The surface that the binder covers is a broad, mostly strand-built face of a nuclear transport factor 2 family protein from unclassified Streptomyces, bordered by loops and by part of one helix. Greasy and aromatic side chains make up much of this face, with charged residues scattered around them. The binder is a 92-residue miniprotein that lays a short strand and two helices across it. Both the structures and the changes in binding described here come from a computational model that judges predicted interfaces; none of them is measured.

The target chain, which may be one domain of a longer protein, reads: MHRDRRAALDTVADAFGRAWTDGAWDAYFALYADDFVFEFPSPPLTGRWTGREAVEHRDRWRAMFEAGRLTTTGEDLRLYDGSWVVTCNHGEGVLRGKPYKGLLTSVFHRIDERGRIVEYREFLGGLTKPV

The starting binder reads: MSKYTFGQLDIEKLMLLMIDLINILFYLDNDDDDDDHKPEIKKEHLKDFDKKELKEVKKIIKEFAKFYKKNVINDDDIEKKLLERFDDALKK

Computed backbone of the complex, before any changes:
């Protein structure tokens, strides 16, 4: 239970980090279950989506960060609880043509017993503050 | 890479605390341009943790301070500033 689950959670966190740093989004998205919750519980991007809407919002979310070249560093802080891994990162990039630093995010991933992502929650710090 | 496994904490309670911590870290990282909205750890986000859980929360806060001091915020007093807010939230 613990070792297999921990390894699956680390696979998710590693893939998430590589999506941001290396653009490996297809590998990260392949870890998702067919049905999942995609959620931003707090401003500025408050919302919770399931089904087809979750897929659509995940795609829009990826496109927004790619357009701004917003990346995290490869180093993270990981907190584990049961089927959840929480990753805390910082990042930088360009947002709407301007340099941007100090993005502080906390991303919650939950997996099912097969190791697939069934829930994504993200708390955005600083995306709304201009540089 | 910093990894921390905590016990049987309620993830929903931790999530509310994480919002508070991220807002404080963002405030500390970007110099305060708006004195009207100084972030704090909200008392209601801590009130349902028992004494054992609060010890784990304190450890999590220390890990946050360590990580962000190393990688993000050049502020020698991050841990002190976070723990002061934690202590303030518990006094009431």
């Amino acid at each position: 239970m613990h070792r297999d689950r921990r390894a699956a959670l680390d696979t998710v966190a590693d893939a998430f980090g590589r999506a941001w740093t290396d653009g490996a989004w297809d590998a990260y998205f392949a870890l998702y279950a067919d049905d999942f919750v995609f959620e931003f519980p707090s401003p500025p991007l408050t919302g919770r989506w399931t089904g087809r809407e979750a897929v659509e919002h995940r795609d829009r979310w990826r496109a927004m960060f790619e357009a701004g070249r917003l990346t995290t560093t490869g180093e993270d802080l990981r907190l584990y609880d049961g089927s959840w891994v929480v990753t805390c990162n910082h990042g930088e990039g360009v947002l709407r043509g301007k340099p941007y630093k100090g993005l502080l995010t906390s991303v919650f991933h939950r997996i099912d017993e097969r190791g697939r992502i069934v829930e994504y929650r993200e708390f955005l710090g600083g995306l709304t503050k201009p540089v | 890479m910093s990894k921390y496994t905590f016990g049987q904490l309620d993830i929903e309670k931790l999530m509310l605390l994480m919002i508070d911590l991220i807002n404080i870290l963002f405030y500390l990282d970007n110099d305060d341009d708006d004195d009207d909205h100084k972030p704090e750890i909200k008392k209601e986000h801590l009130k349902d943790f028992d004494k054992k859980e609060l010890k784990e929360v304190k450890k999590i806060i220390k890990e946050f301070a360590k990580f962000y001091k190393k990688n993000v915020i050049n502020d020698d007093d991050i841990e002190k500033k976070l723990l002061e807010r934690f202590d303030d939230a518990l006094k009431k």

In the starting model, the binder's first strand runs beside the target's Arg78 to Tyr80 stretch. Binder Tyr4 exchanges backbone hydrogen bonds with target Arg78 and Tyr80, and binder Lys3 forms a salt bridge with target Asp10. The first helix sets Ile11, Met15, Met18, Ile19 and Ile22 against a greasy patch that includes target Trp84, Phe108 and Phe123, while binder Glu12 pairs with target Arg121. The third helix brings Phe64, Phe67 and Tyr68 to target Leu77, Cys88 and Leu104. Each round below is compared with the running best, which at first is this design.

The first round combines M1Q with F26W. Its predicted consequence: severely weakened binding, so the starting design stands. Met1 lies in the opening loop against target Arg78, and Phe26, on the first helix, touches target Gly125, Gly126 and Lys129. The variant has no dependable modelled placement, so its contacts cannot be read, and the pair does not show which mutation does the harm.

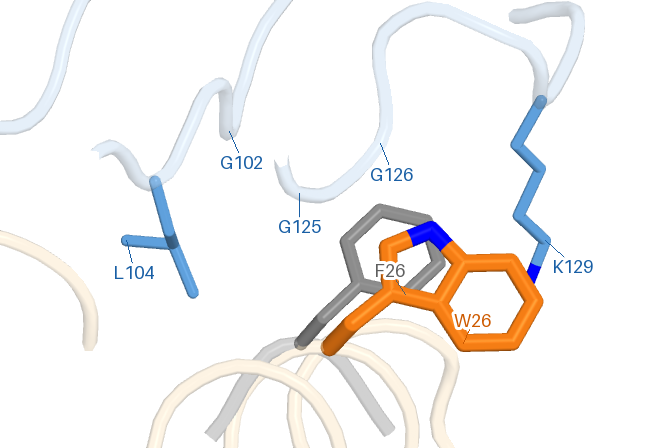
F26W laid onto the earlier design's pose, near target Gly125, Gly126 and Lys129, with the old side chain gray, the new one orange and the target's residues blue. Only one of the repeated predictions is pictured each time, with dashes for its possible hydrogen bonds; the discussion ignores those that don't recur across predictions.

Two changes are then made to the binder: G7N and F26V. The predicted outcome for binding is a steep decline, and neither is kept. Gly7, in a loop, comes only marginally near target Asp81, whereas Val26 is much smaller than the phenylalanine it replaces. The model again gives no reliable interface, and the two effects remain entangled.

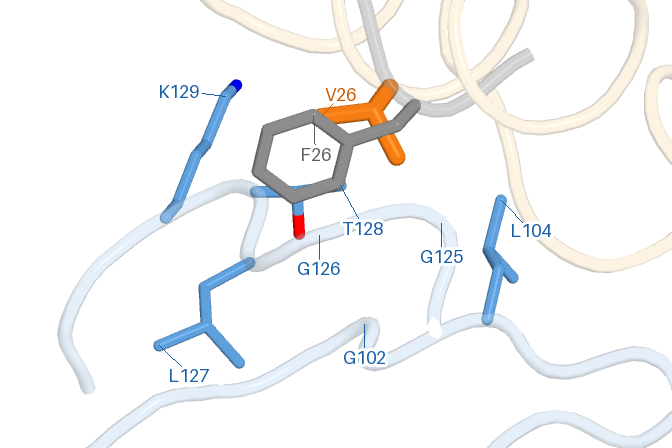
F26V beside target Gly125, Gly126, Leu127 and Lys129.

The next round tests F26Q alone. Modelling suggests that, upon this mutation, the binder retains its affinity for the target; with no gain, the running best keeps Phe26. Gln26 still touches target Gly126 but gives up Gly125 and Lys129. The inference is that the ring's extra contacts contribute little here.

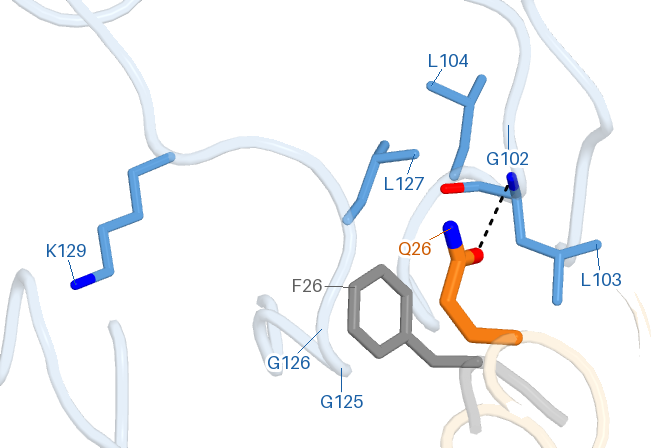
F26Q beside target Gly125, Gly126 and Lys129.

Phe6 sits in the loop after the first strand, against target Leu79, Tyr80 and Asp81. The predicted consequence of F6H: weakened binding, and the mutation is dropped. No trustworthy pose shows what His6 touches. A polar ring may suit the neighbourhood of Leu79 less well than a greasy one.

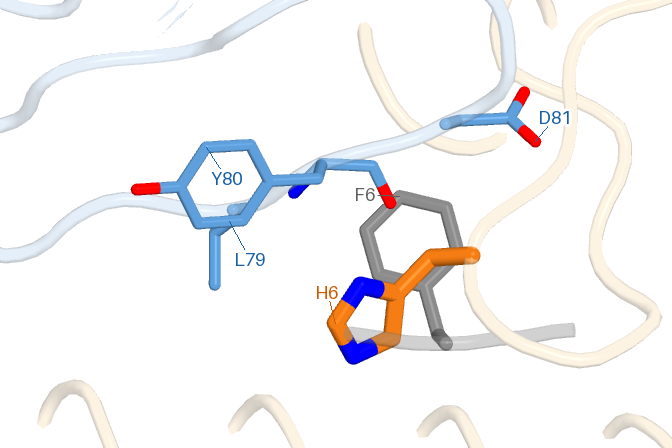
F6H laid onto the earlier design's pose, near target Leu79, Tyr80 and Asp81.

On the third helix, a single change is made: E63N. The predicted outcome is a large decline, and Glu63 stays. The mutation removes a negative charge, yet Glu63 has only a marginal contact with target Leu77, and the variant's own interface is not confidently modelled. The contacts therefore do not explain the size of the loss.

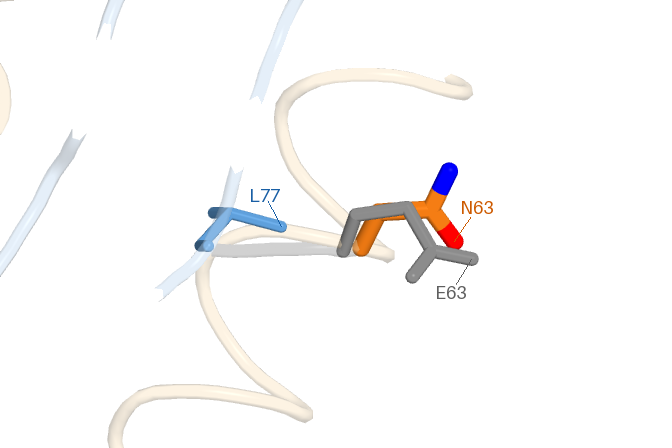
E63N laid onto the earlier design's pose, near target Leu77.

Position 1 returns, this time by itself, as M1Y. Modelling suggests that, upon this mutation, the binder loses much of its affinity for the target, and Met1 is retained. The starting methionine rests on target Arg78; where Tyr1 would settle is unclear. A stiff, bulky ring may replace a flexible greasy chain poorly at this spot.

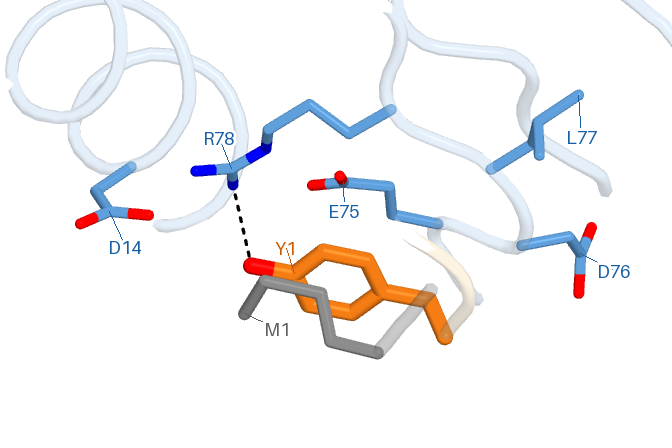
M1Y near target Asp76, Leu77 and Arg78.

At position 6, the next round tries F6Y. Its predicted consequence: weakened binding, leaving the running best unchanged. Tyrosine keeps the aromatic ring and adds a hydroxyl group, but the model offers no firm contacts to replace those of Phe6 with target Leu79, Tyr80 and Asp81. The added polar group may be unwelcome beside Leu79, though this is only an inference.

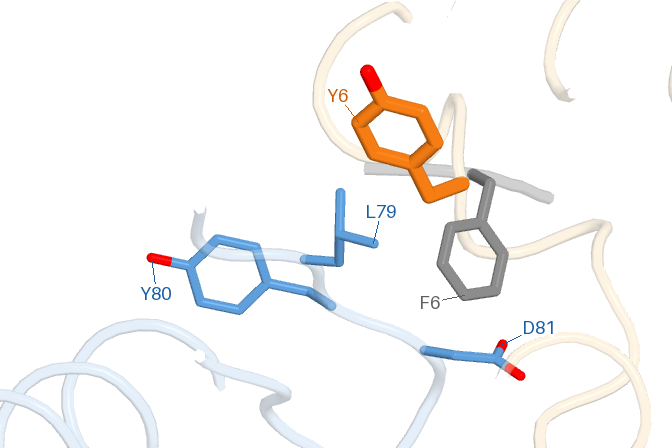
F6Y near target Leu79, Tyr80 and Asp81.

A change is made away from the interface: D20A, on the first helix. The predicted outcome for binding is an improvement, and Ala20 is carried forward. Neither aspartate nor alanine has a lasting contact with the target. Elsewhere, binder Leu14 gains target Leu79 and Val86, and Phe67 gains Leu104, while Ser2 loses a backbone hydrogen bond with Asp76, Phe67 leaves Glu75 and Asn71 leaves His90. These shifts do not directly explain the gain, which may arise within the binder itself.

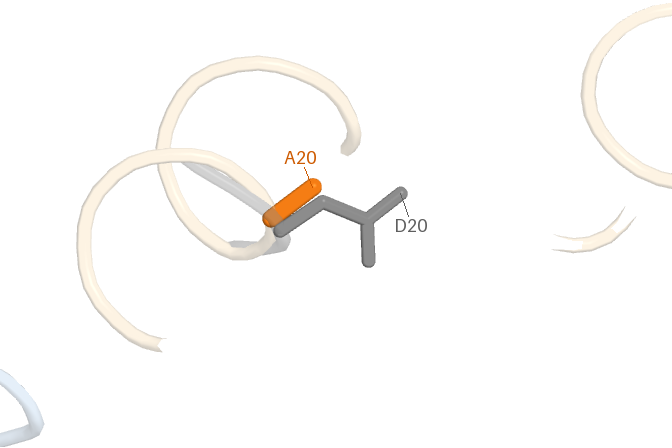
D20A on the binder's first helix, with no target residue close enough to be drawn.

The following round joins I11V and L14I. Modelling suggests that, upon I11V/L14I, the binder loses affinity for the target, and the running best keeps both original residues. Val11 still meets target Trp84 and Phe108, as Ile11 does. Ile14, however, no longer holds the contacts of Leu14 with target Leu79, Val86 and Phe108, and binder Phe67 loses Leu104. The altered side-chain shape at position 14 may matter, but the pair does not isolate it.

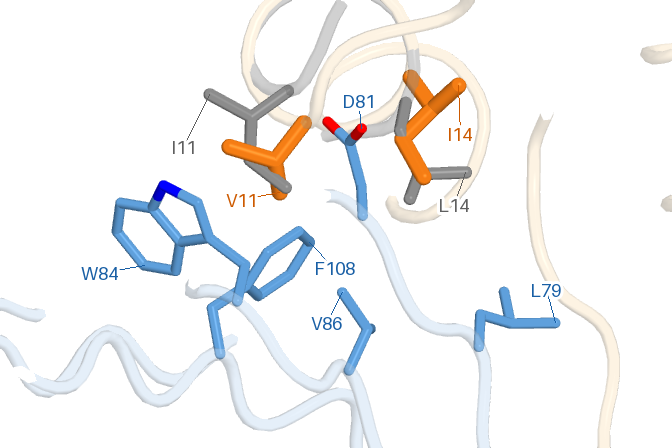
I11V/L14I near target Leu79, Trp84, Val86 and Phe108.

Next come L25A, on the first helix, and F67W, on the third. Their predicted joint consequence: strengthened binding, and both join the running best. Residue 25 has only a marginal contact with target Leu104 before and after. Trp67 keeps the contacts of Phe67 with target Asp76, Leu77, Cys88, Asn89 and Leu104, adds His90, and its side chain hydrogen-bonds to the backbone of Glu75. Tryptophan's greater size and polar group offer a plausible reason, although this round cannot separate the two mutations.

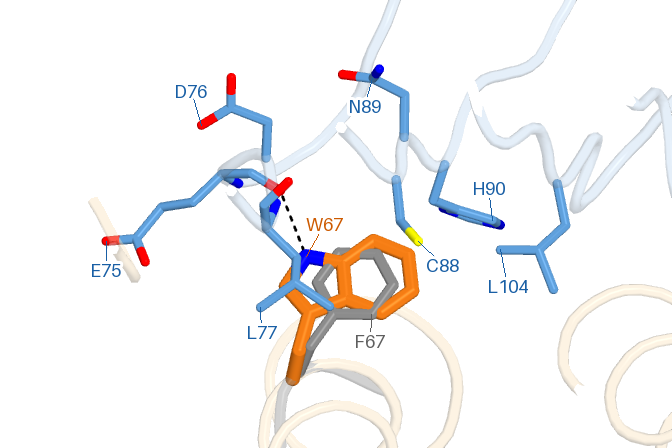
F67W among target Glu75, Leu77, Cys88, His90 and Leu104.

A change is now made at position 11 alone: I11F. The predicted outcome for binding is a decline, and Ile11 remains. Phe11 touches the same target residues, Trp84 and Phe108, so the contact list does not account for the loss. The larger ring may simply fit less comfortably.

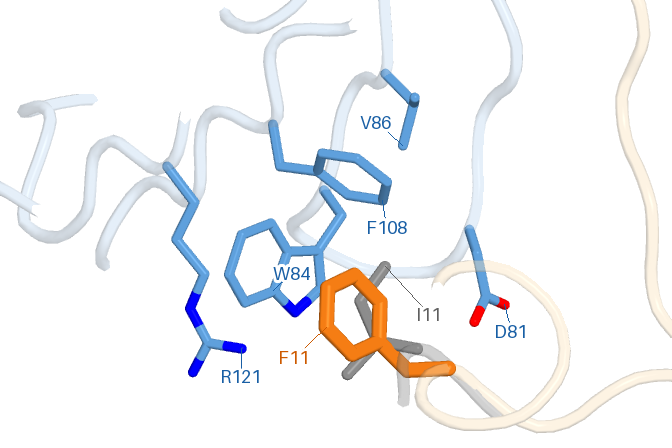
I11F near target Asp81, Trp84, Val86 and Phe108.

The next round pairs S2E with W67L. Modelling suggests that, upon S2E/W67L, the binder loses a great deal of affinity for the target, and neither mutation is retained. Before the change, Ser2 shares a backbone hydrogen bond with target Arg78, and Trp67 has its broad set of contacts around Leu77 and Cys88. Leucine cannot supply tryptophan's ring or its hydrogen bond, but with no dependable interface and two mutations, the blame cannot be assigned.

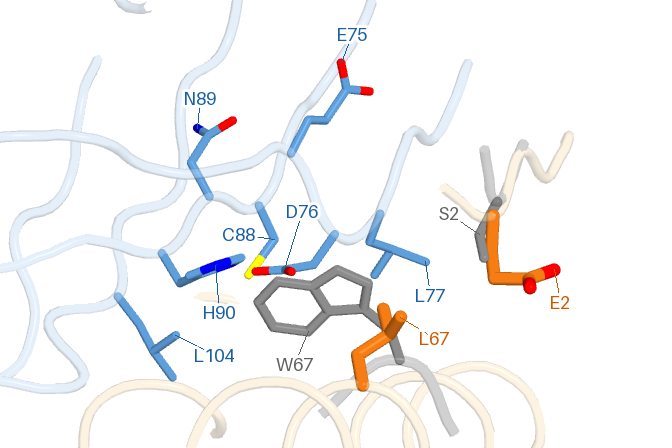
S2E/W67L near target Glu75, Leu77, Cys88 and Leu104.

In the loop after the first helix, the mutation is H37N. Its predicted consequence: preserved binding, and His37 stays in the running best. The histidine touches target Lys129; the asparagine has no lasting hold there, and binder Tyr68 also loses Leu104. Neither contact appears essential to the prediction.

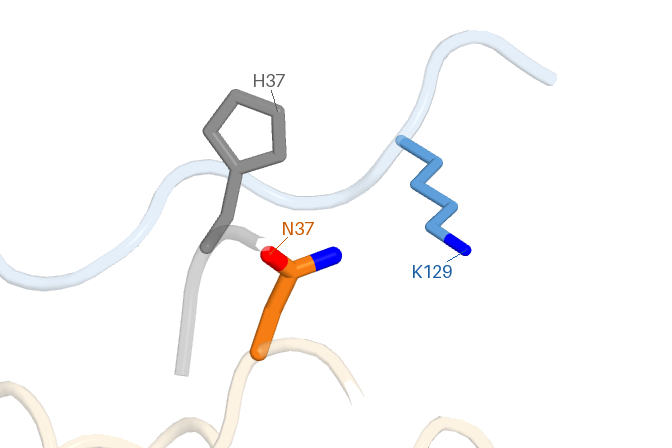
H37N near target Lys129.

A conservative change follows on the first helix: I19L. The predicted outcome for binding is no meaningful change, and the running best keeps Ile19. Both side chains rest against target Phe123. Around them, binder Met15 gains target Pro41 and Phe26 loses Gly125. Similar size and greasiness probably make the two residues interchangeable here.

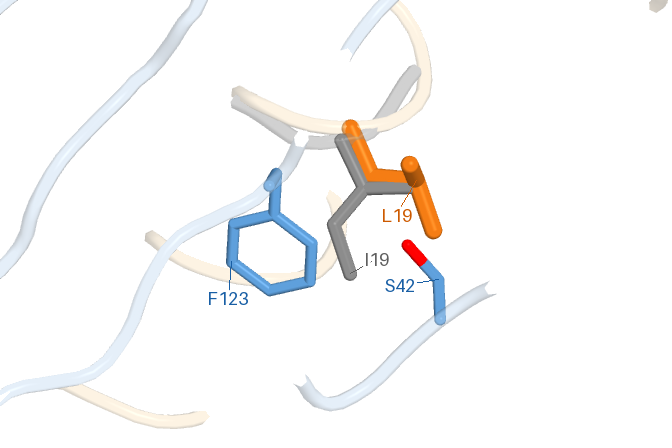
I19L near target Ser42 and Phe123.

Position 67 is then altered alone, by W67V. Modelling suggests that, upon this mutation, the binder loses much of its affinity for the target, so Trp67 remains. Val67 keeps target Asp76 and Leu77 but loses the hydrogen bond to Glu75's backbone and the contacts with Cys88, Asn89, His90 and Leu104. The salt bridge between binder Lys3 and target Asp10 also disappears, as do Met18's contact with Leu79 and Phe26's with Gly125, though Ser2 regains its backbone hydrogen bond with Asp76. The likely reason is that valine is too small to cover tryptophan's area.

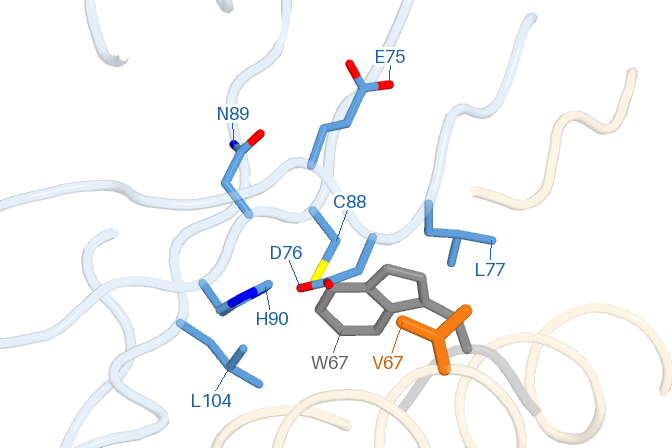
W67V among target Glu75, Leu77, Cys88, His90 and Leu104.

Further along the third helix comes N71H. The predicted consequence: preserved binding, with Asn71 kept in the running best. The asparagine side chain hydrogen-bonds to the backbone of target Glu75; His71 still touches Glu75 but without that bond. Binder Lys70 loses its salt bridge with Glu75, Met15 gains Pro41, and Phe26 exchanges Gly125 for Leu127. The prediction seems to tolerate these polar losses.

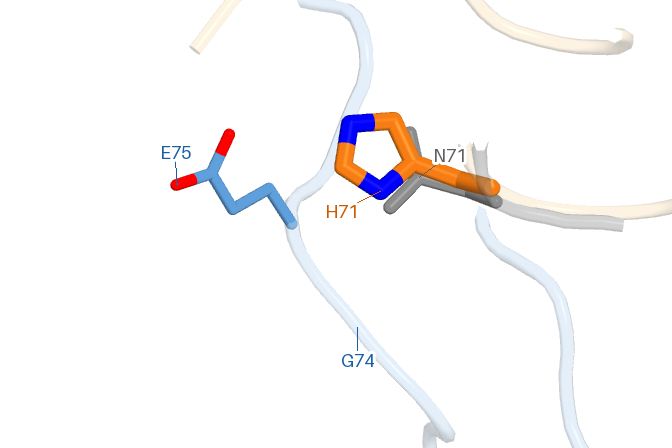
N71H near target Gly74 and Glu75.

Another change is made in the loop after the first strand: F6K. The predicted outcome for binding is no real change, and Phe6 stays. In the running best, Phe6 touches target Leu79 and shares a backbone hydrogen bond with Tyr80. Lys6 loses both, keeping only a marginal approach to Tyr80. Tyr4 also loses its backbone bond with Tyr80, and Leu14 leaves Phe108, while Ile11's backbone gains a hydrogen bond to Asp81 and Phe26 gains Leu127. These gains may offset the losses.

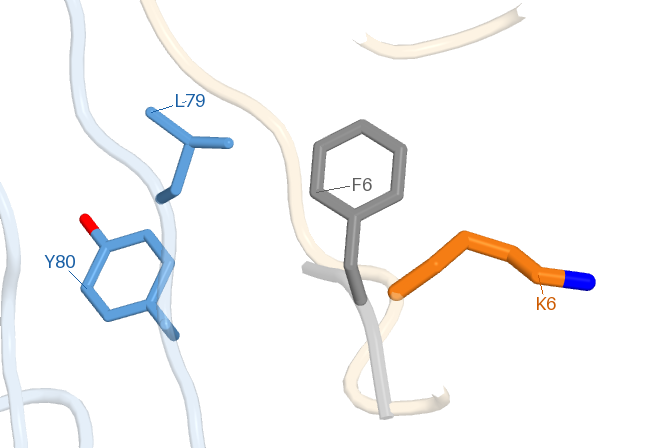
F6K near target Leu79 and Tyr80.

The next mutation places an acid in the middle of the first helix: M15D. Modelling suggests that, upon this mutation, the binder loses much of its affinity for the target, and Met15 is kept. The methionine rests against target Phe108 and Phe123, whereas the aspartate has no confidently modelled contacts. A negative charge is probably a poor match for those two greasy rings.

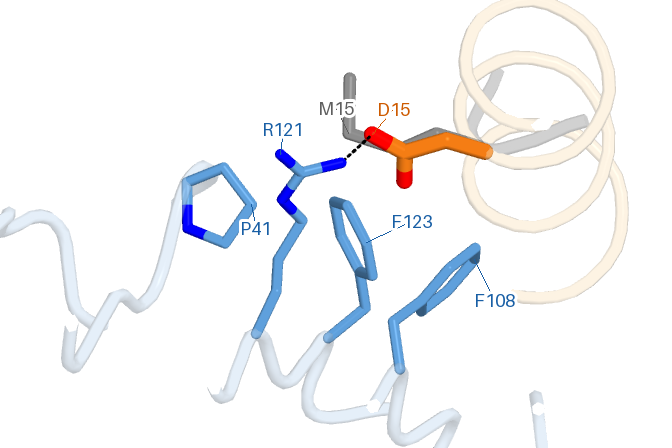
M15D near target Pro41, Phe108, Arg121 and Phe123.

Position 6 is altered once more, by F6V. Its predicted consequence: strengthened binding, and Val6 enters the running best. Valine keeps the backbone hydrogen bond with target Tyr80 and trades Phe6's contact with Leu79 for contacts with Tyr80 and Asp81. Binder Leu14 moves from Phe108 to Asp81, Phe26 gains Leu127 and Tyr68 loses Leu104. A compact, greasy side chain may suit this loop better than a large ring.

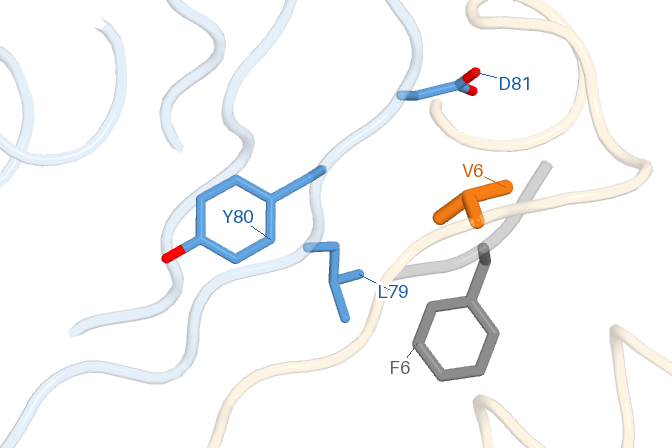
F6V near target Leu79, Tyr80 and Asp81.

With that round the series ends, and its last running best is the overall best: the starting binder carrying F6V, D20A, L25A and F67W. Its predicted binding is far stronger than that of the starting design, and its interface is modelled with confidence.

The final binder reads: MSKYTVGQLDIEKLMLLMIALINIAFYLDNDDDDDDHKPEIKKEHLKDFDKKELKEVKKIIKEFAKWYKKNVINDDDIEKKLLERFDDALKK

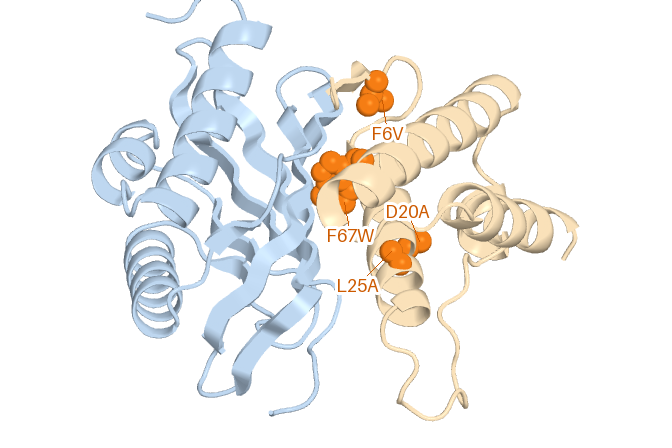
The whole final complex, with the target pale blue, the binder pale orange and the side chains that differ from the start shown as orange spheres.

What this target wants, as far as the predictions show, is a binder with a greasy first helix and a broad aromatic anchor on the third. At position 67 they favor tryptophan, beside target Leu77 and Cys88 and within reach of Glu75's backbone; valine alone is much worse, and leucine fails in company with S2E. Position 15 favors methionine against Phe108 and Phe123, and a negative charge there is best avoided. Position 11 favors isoleucine over phenylalanine, while valine's effect is tangled with L14I. At position 6, valine is preferred, lysine is neutral, and histidine and tyrosine are unfavorable.

Met1 near Arg78 is best left alone, since M1Y is much worse and M1Q fails alongside F26W. Glu63 also merits keeping, though its contacts do not say why. Positions 19, 37 and 71 tolerate the single replacements tried, as does 26 with glutamine; tryptophan and valine at 26 appear only in failed pairs. Alanine at 20 is favored without touching the target, a reminder that residues outside the interface can matter, while alanine at 25 is supported only together with F67W. The strand's backbone pairing with Arg78 and Tyr80, and the salt bridges from binder Lys3 to Asp10 and from Glu12 to Arg121, persist in the final model and are sensible to preserve, although no round tests those charged residues directly.